Interviewer: What is the target, and where is the site?

Designer: It is an Ig-like domain of human obscurin-like protein 1, and the site spans several strands and adjoining loops. All structures and binding outcomes here are computed, not measured.

Interviewer: The target sequence is: PERIVHPAARSLDLHFGAPGRVELRCEVAPAGSQVRWYKDGLEVEASDALQLGAEGPTRTLTLPHAQPEDAGEYVCETRHEAITFNVILAEPPVQ

The starting antibody Fv is: VH: QVQLVQSGAEVKKPGASVKVSCKASGYSFTSGLMHWVRQAPGQGLEWMGRIRTSSGSTKYAPRLQDRVTMTRDTSTSTVYMELSSLRSEDTAVYYCARWSFFEKEAHYWGQGTTVTVSS VL: DVVMTQSPLSLPVTLGQPASISCKSSQSLLSRYGNKGLNWFQQRPGQSPRRLIYEISKRDSGVPDRFSGSGSGTDFTLKISRVEAEDVGVYYCMQILKSPDTFGQGTRLEIK

Structure prediction before any mutation:
Amino acid sequence: PERIVHPAARSLDLHFGAPGRVELRCEVAPAGSQVRWYKDGLEVEASDALQLGAEGPTRTLTLPHAQPEDAGEYVCETRHEAITFNVILAEPPVQ
Amino acid sequence: QVQLVQSGAEVKKPGASVKVSCKASGYSFTSGLMHWVRQAPGQGLEWMGRIRTSSGSTKYAPRLQDRVTMTRDTSTSTVYMELSSLRSEDTAVYYCARWSFFEKEAHYWGQGTTVTVSS
Amino acid sequence: DVVMTQSPLSLPVTLGQPASISCKSSQSLLSRYGNKGLNWFQQRPGQSPRRLIYEISKRDSGVPDRFSGSGSGTDFTLKISRVEAEDVGVYYCMQILKSPDTFGQGTRLEIK
Repeated sequence: PERIVHPAARSLDLHFGAPGRVELRCEVAPAGSQVRWYKDGLEVEASDALQLGAEGPTRTLTLPHAQPEDAGEYVCETRHEAITFNVILAEPPVQ
Repeated sequence: QVQLVQSGAEVKKPGASVKVSCKASGYSFTSGLMHWVRQAPGQGLEWMGRIRTSSGSTKYAPRLQDRVTMTRDTSTSTVYMELSSLRSEDTAVYYCARWSFFEKEAHYWGQGTTVTVSS
Repeated sequence: DVVMTQSPLSLPVTLGQPASISCKSSQSLLSRYGNKGLNWFQQRPGQSPRRLIYEISKRDSGVPDRFSGSGSGTDFTLKISRVEAEDVGVYYCMQILKSPDTFGQGTRLEIK
């Protein structure tokens, strides 16, 4: 079966400051396993706002200049498993 | 071959609940999303919500959010849609549907389940 | 909610002639994430719906090449280059970009 071997957790919370860089990363086995990435239930593609990477077993989704609207639920999915990254906009410091 | 087989027709009274099942076969059940769509007699299609079968995560149409529940059982490859507090307006054919491209751009619909709500 | 408006709602067509169905969204469906969340479905009499077109213009497996989709932003079109008898049914556009997913009201295609 095609698995997500790292992280072991199936759901993670990540906080970011906007604008800012966000990277979601997981590792698959076998190393050639194909993945799909989703945001809020809709599959995403590479664009100016979003980069997808695959190197060896590593699969990444990068928001190089994440904006507030980039907060949400991201999922990386193989044929058999999925992992959820809850990307949460951090409050700016009070000043 | 991918199949989505739904439970049989139901007749209910207003105020009751209905739970429709959709059994999947022919693909990895824990991949992708299962959607529910209904169609009232002589009317168009209405999206009710969807469930990610790997996690059980759901999203529902806001208009139905307080009455609909979707669940899944990975051991039987079955999703369920439960609609409570039924009204005559809920009379419809209810479909489960899957659209995933891991299977070469395939999407599939169940055969539909007629739910009739009458007093 | 994004309202999807189809026109015409009834489309009588002579066999062998082209047909065109318009679908307009109440909000732009341009995506920050490159995705194209506009699909077309066909429902033949007495049958479950079937997807014809996904991602605005890509034909689903087994869909004849006489069907094509196009559009961007708020304006989308399904075309049938030569209507055949088996094309009778109701056609729906559907957007899946902005929750909740919504369908157009349907276009009934008939042979006249």

How do we name residues?

Designer: Binder residues carry HC or LC, for heavy or light chain; unprefixed residues are the target's. Numbering runs sequentially along each chain. The parent is the best design so far.

Interviewer: True or false: HC S54->N, HC S55->D and LC Y33->F together leave binding about equal.

Designer: HC S54 grazes A82, HC S55 has no steady partner, and LC Y33 lies against K39, V44 and L50, hydrogen-bonding to D70. False: predicted binding is worse, so the parent stays. HC N54 also grazes T84, HC D55 bonds to S11, and LC F33 gains A49 and L63 but loses the D70 bond. No single cause is isolated.

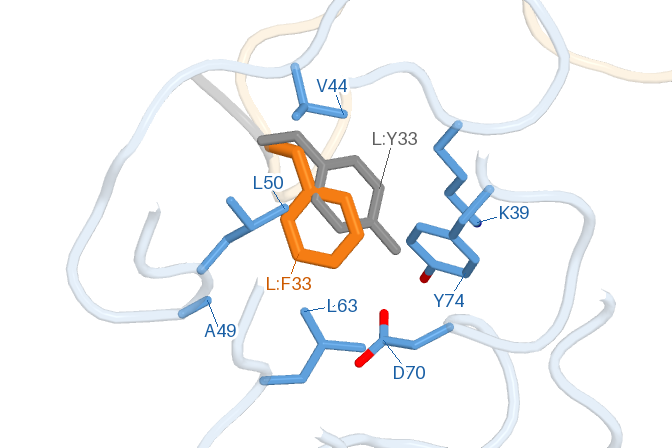
LC Y33->F near K39, L50 and D70, with the old side chain gray, the new orange and target residues blue. In every panel, a dashed line is a polar contact in that particular model; the text counts only contacts that most of the models share.

Interviewer: Would HC S31->T with HC R52->L destabilise the complex?

Designer: HC S31 skims E77 to R79; HC R52 touches Y38 and V75 and salt-bridges E77. No, the complex is predicted to be stabilised, and this mutant becomes the parent. HC T31 rests on E77 and H80, HC L52 on E73 and V75. These strands may suit an uncharged side chain better than arginine.

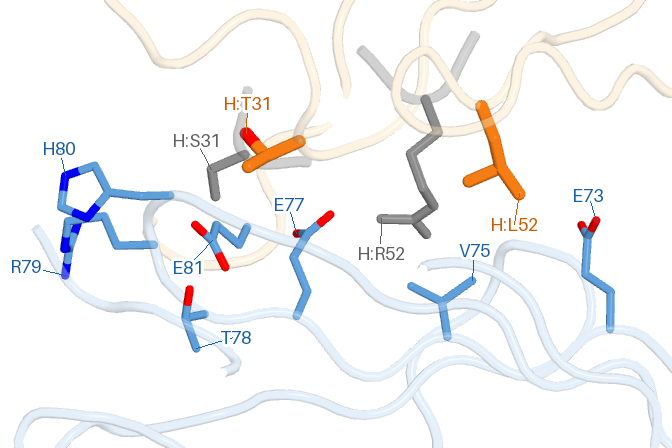
HC S31->T and HC R52->L with E73, V75, E77 and H80.

Interviewer: Should I prioritize HC S54->N, HC S55->D, HC W99->Q and LC N35->S?

Designer: Both serines make only glancing contact, HC W99 holds nothing, and LC N35 touches L42 and bonds to E43's backbone. Yes, predicted binding rises, and all four carry forward. HC N54 hydrogen-bonds to T84 and R10's backbone, HC D55 to S11, and HC Q99 to G41's backbone, while LC S35 preserves the old contacts. The added bonds probably help collectively.

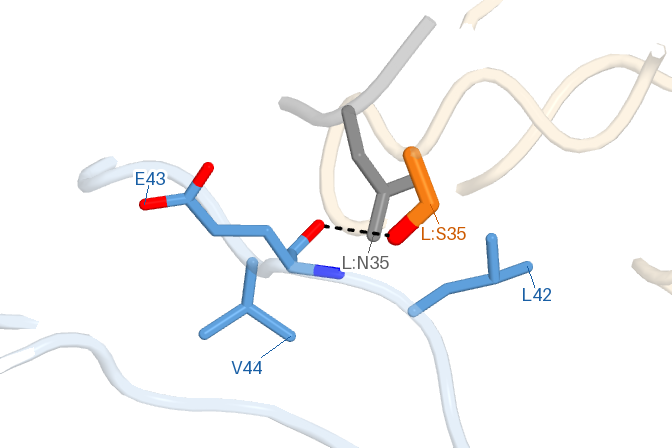
LC N35->S beside L42, E43 and V44.

Interviewer: If I drop the mutant with LC Y33->F, LC D60->S and LC S99->T, do I miss a better binder?

Designer: Only LC Y33 engages the target, with bonds to D70 and the E45 and E69 backbones. Yes, keep it: modelled binding improves, making it the parent. LC F33 retains the E45 bond and adds A49 and L63; the other two remain out of contact. Shedding the hydroxyl plausibly suits this largely nonpolar pocket, though the earlier loss with phenylalanine suggests context matters.

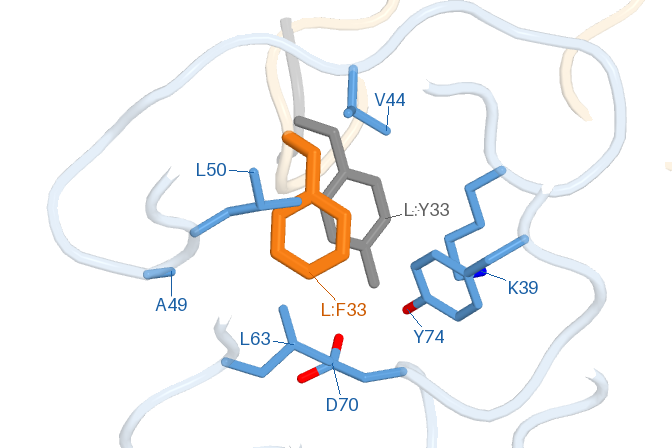
LC Y33->F among V44, A49, L50, L63 and D70.

Interviewer: Is HC F102->L with LC F33->M an improvement?

Designer: HC F102 covers Q34, R36, T78 and R79, and LC F33 fills its pocket. No, it is a large predicted regression. Leucine loses Q34; methionine loses A49, L63 and the E45 bond. Flat rings may fit better at one or both sites.

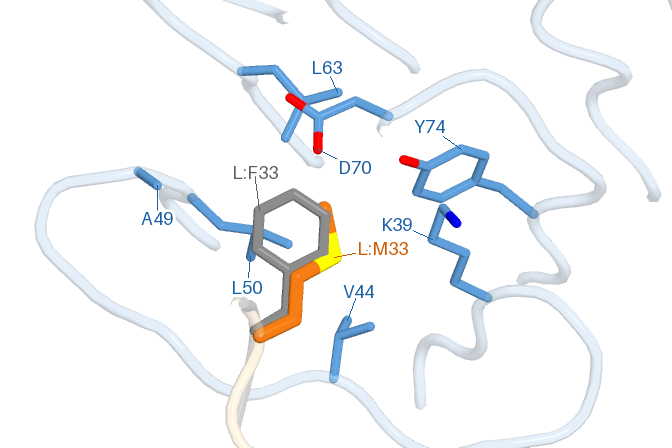
LC F33->M among V44, A49, L50 and L63.

Interviewer: Identify the impact of HC L52->R, LC F33->Y and LC S35->N.

Designer: HC L52 touches E73, V75 and T84, LC F33 the pocket, and LC S35 L42 and E43. Computed binding strength decreases sharply. Arginine salt-bridges E73 but leaves T84, tyrosine gives up A49 and L63, and asparagine loses the E43 bond. New polar contacts apparently cannot compensate.

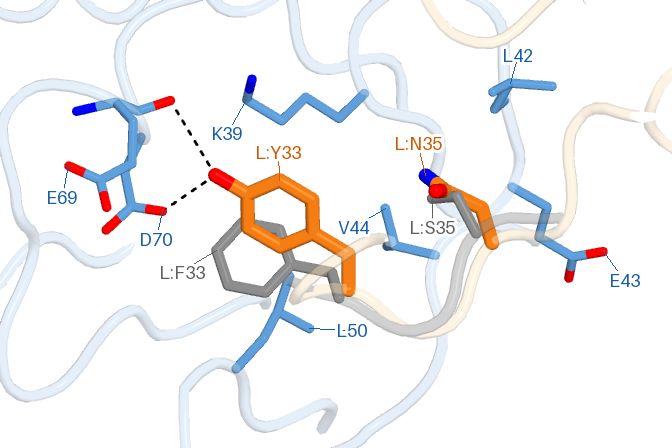
LC F33->Y and LC S35->N near L42, E43, E69 and D70.

Interviewer: True or false: HC L52->R, HC Q99->W, LC F33->Y and LC S35->N together match the parent.

Designer: The same contacts are involved, plus HC Q99's bond to G41. False: the mutant is predicted to bind worse. Tryptophan finds no steady partner and tyrosine again misses A49 and L63. Asparagine keeps the E43 bond here, perhaps softening the loss.

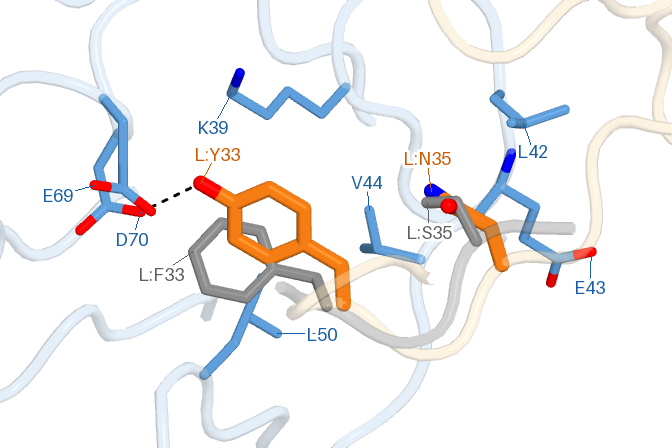
LC F33->Y and LC S35->N near E43, V44, L50 and D70.

Interviewer: Would HC T31->F, LC F33->N and LC I96->Q destabilise the complex?

Designer: HC T31 touches E77 and E81, LC F33 the pocket, and LC I96 L42. Yes, strong destabilisation is predicted. HC F31 spreads further and LC Q96 still meets L42, but LC N33 keeps only V44 and the E45 bond. The vacated pocket is a likely cause.

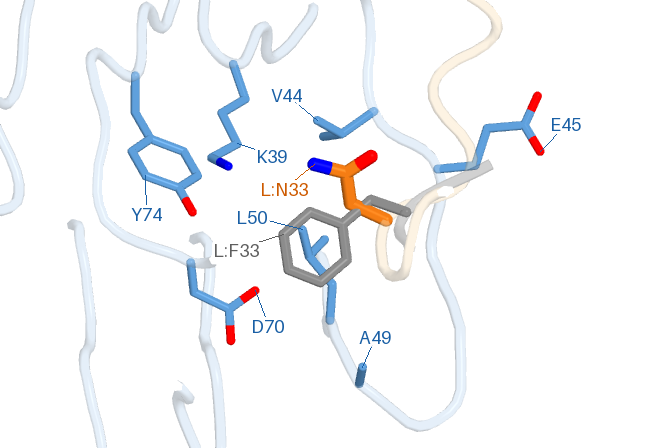
LC F33->N with V44, E45, A49 and L50.

Interviewer: Should I prioritize HC L52->Y with HC F102->Y?

Designer: HC L52 sits on E73, V75 and T84; HC F102 spans Q34, R36, T78 and R79. There is no particular reason to: expected binding is about unchanged, so the parent stays. HC Y52 keeps V75 and bonds to E77, possibly offsetting HC Y102's lost packing against Q34 and R36.

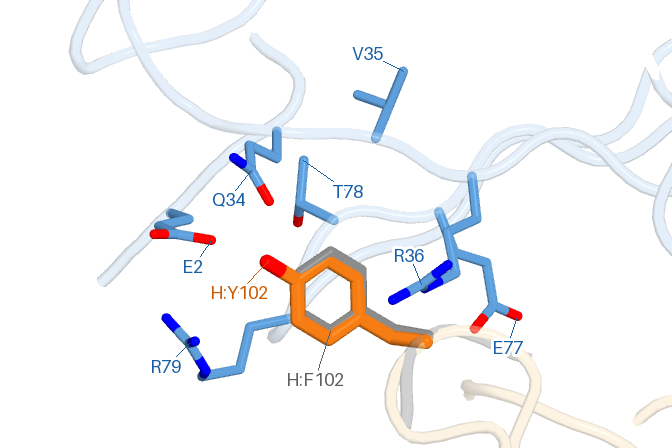
HC F102->Y beside Q34, R36, T78 and R79.

Interviewer: If I drop HC T30->L, HC L52->A and LC G37->A, do I miss a better binder?

Designer: HC T30 grazes A82, HC L52 covers the V75 patch, and LC G37 brushes L42. No, modelled binding is about the same. HC A52 loses contact, LC A37 settles against L42, and HC L30 remains peripheral. Either HC L52's packing is dispensable or gains elsewhere balance it.

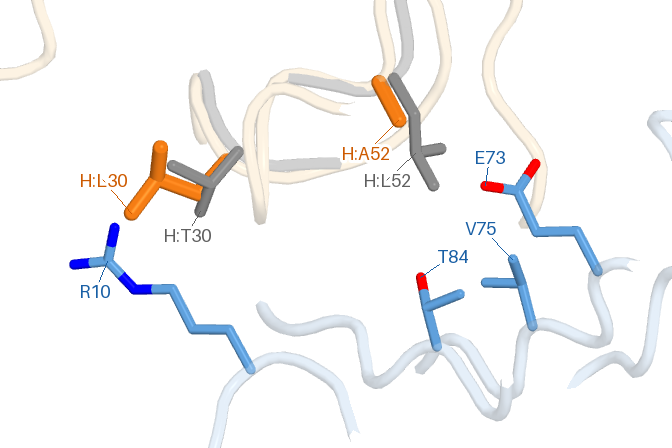
HC L52->A and HC T30->L with R10, E73, V75 and T84.

Interviewer: Do HC L52->Y, HC K104->R, LC F33->M and LC K36->Y improve binding?

Designer: HC L52 and LC F33 sit as before, HC K104 salt-bridges E43, and LC K36 skims L42 and E45. No, predicted binding is neither better nor worse. HC R104 keeps the bridge, HC Y52 bonds to G41's backbone, and LC Y36 hardly engages. Methionine again loses pocket contacts, so it is either tolerable or compensated here.

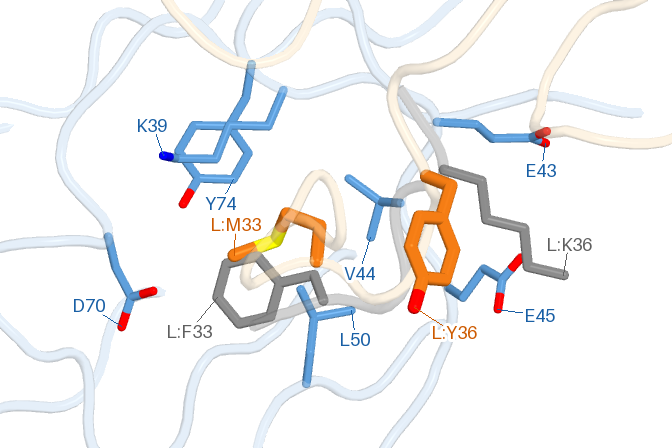
LC F33->M and LC K36->Y near K39, V44, E45 and L50.

Interviewer: Identify the impact of HC T30->L, HC N54->S, HC E105->K and LC F33->Y.

Designer: HC T30 grazes A82, HC N54 bonds to R10 and T84, HC E105 lacks a partner, and LC F33 occupies the pocket. Predicted binding strength falls steeply. Serine loses both bonds and tyrosine loses A49 and L63, while leucine and lysine add no firm contact. Both losses may contribute.

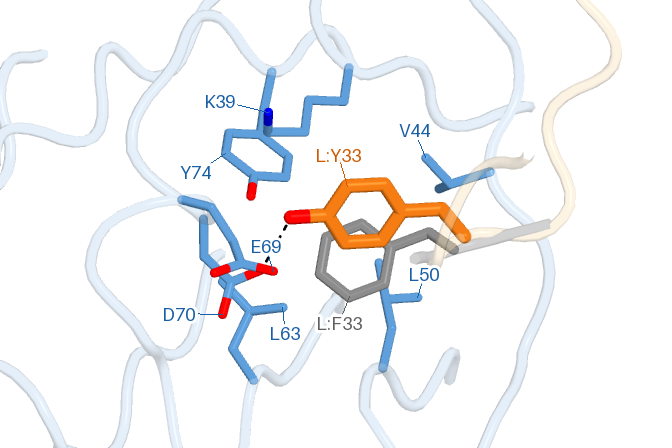
LC F33->Y among V44, L50, L63 and D70.

Interviewer: True or false: HC S28->I, HC F102->Y and LC G37->L leave binding about equal.

Designer: HC S28 bonds to H80's backbone, HC F102 lies across R36 and R79, and LC G37 brushes L42. False: computed binding is far worse. Isoleucine forfeits the bond and tyrosine packs less widely. LC L37 meets L42 while LC F33 loses K39 and V44, suggesting that the added bulk displaces this loop.

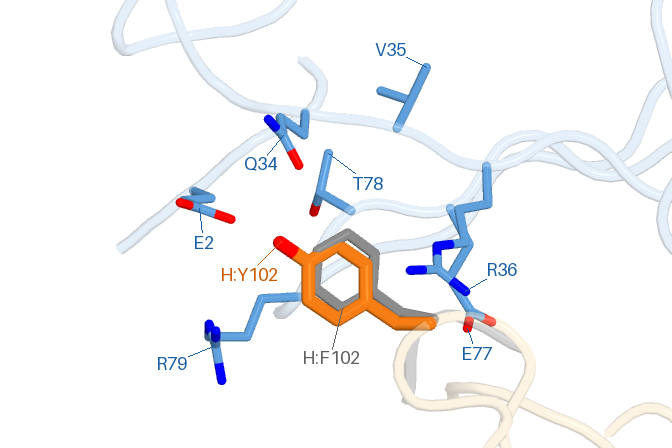
HC F102->Y with R36, E77, T78 and R79.

Interviewer: Would HC S28->N with LC E55->N destabilise the complex?

Designer: HC S28 holds H80, and LC E55 sits near the similarly charged E43. Yes, destabilisation is expected. HC N28 bonds to R79's backbone instead, and LC N55 has no steady contact. Removing repulsion should help, so these contacts don't clearly explain the result.

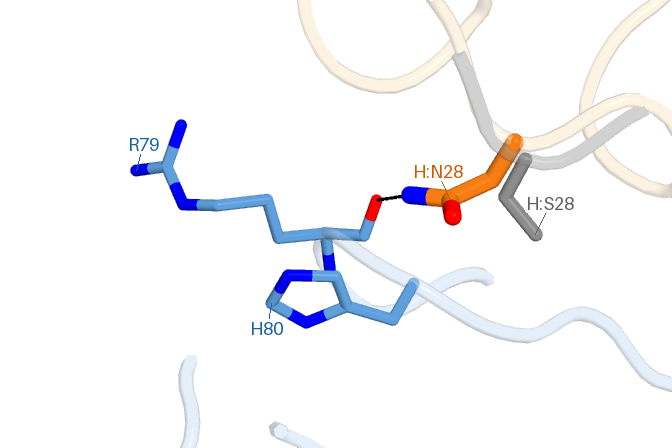
HC S28->N beside R79 and H80.

Interviewer: Should I prioritize HC F102->W with HC A106->Q?

Designer: HC F102 covers Q34, R36, T78 and R79; HC A106 has no partner. No, deprioritize it: predicted binding falls. Tryptophan adds V35 and E77 and glutamine adds nothing, while HC E103 loses its salt bridge to R79. The larger ring may disturb its neighbours.

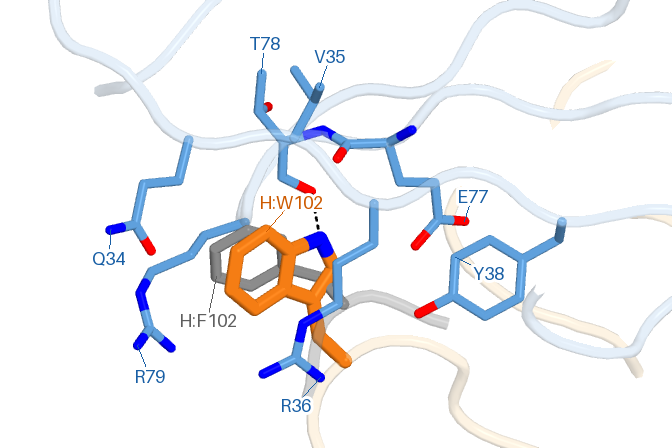
HC F102->W with V35, R36, E77 and R79.

Interviewer: Which design is best overall?

Designer: The parent, carrying the substitutions HC S31->T, HC R52->L, HC S54->N, HC S55->D, HC W99->Q, LC Y33->F, LC N35->S, LC D60->S and LC S99->T. It is predicted to bind far better than the start, with a confidently modelled interface.

Its sequence is: VH: QVQLVQSGAEVKKPGASVKVSCKASGYSFTTGLMHWVRQAPGQGLEWMGRILTNDGSTKYAPRLQDRVTMTRDTSTSTVYMELSSLRSEDTAVYYCARQSFFEKEAHYWGQGTTVTVSS VL: DVVMTQSPLSLPVTLGQPASISCKSSQSLLSRFGSKGLNWFQQRPGQSPRRLIYEISKRSSGVPDRFSGSGSGTDFTLKISRVEAEDVGVYYCMQILKTPDTFGQGTRLEIK

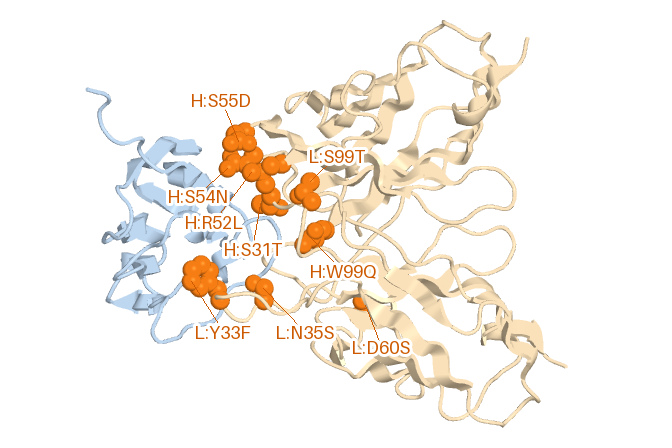
The final complex, with the target pale blue, the binder pale orange and changed side chains as orange spheres.

Interviewer: What does this target want from a binder?

Designer: The predictions favor two phenylalanines: LC F33 in the pocket lined by V44, A49, L50 and L63, and HC F102 across R36, T78 and R79. Around them, they favor hydrogen-bonding side chains at HC S28, HC N54, HC D55, HC Q99 and LC S35, and an uncharged residue at HC 52. They disfavor arginine there, asparagine or a return to tyrosine at LC 33, leucine or tryptophan at HC 102, and bulk at LC 37. Because the substitutions come in groups, each preference is an inference that may depend on the rest of the design.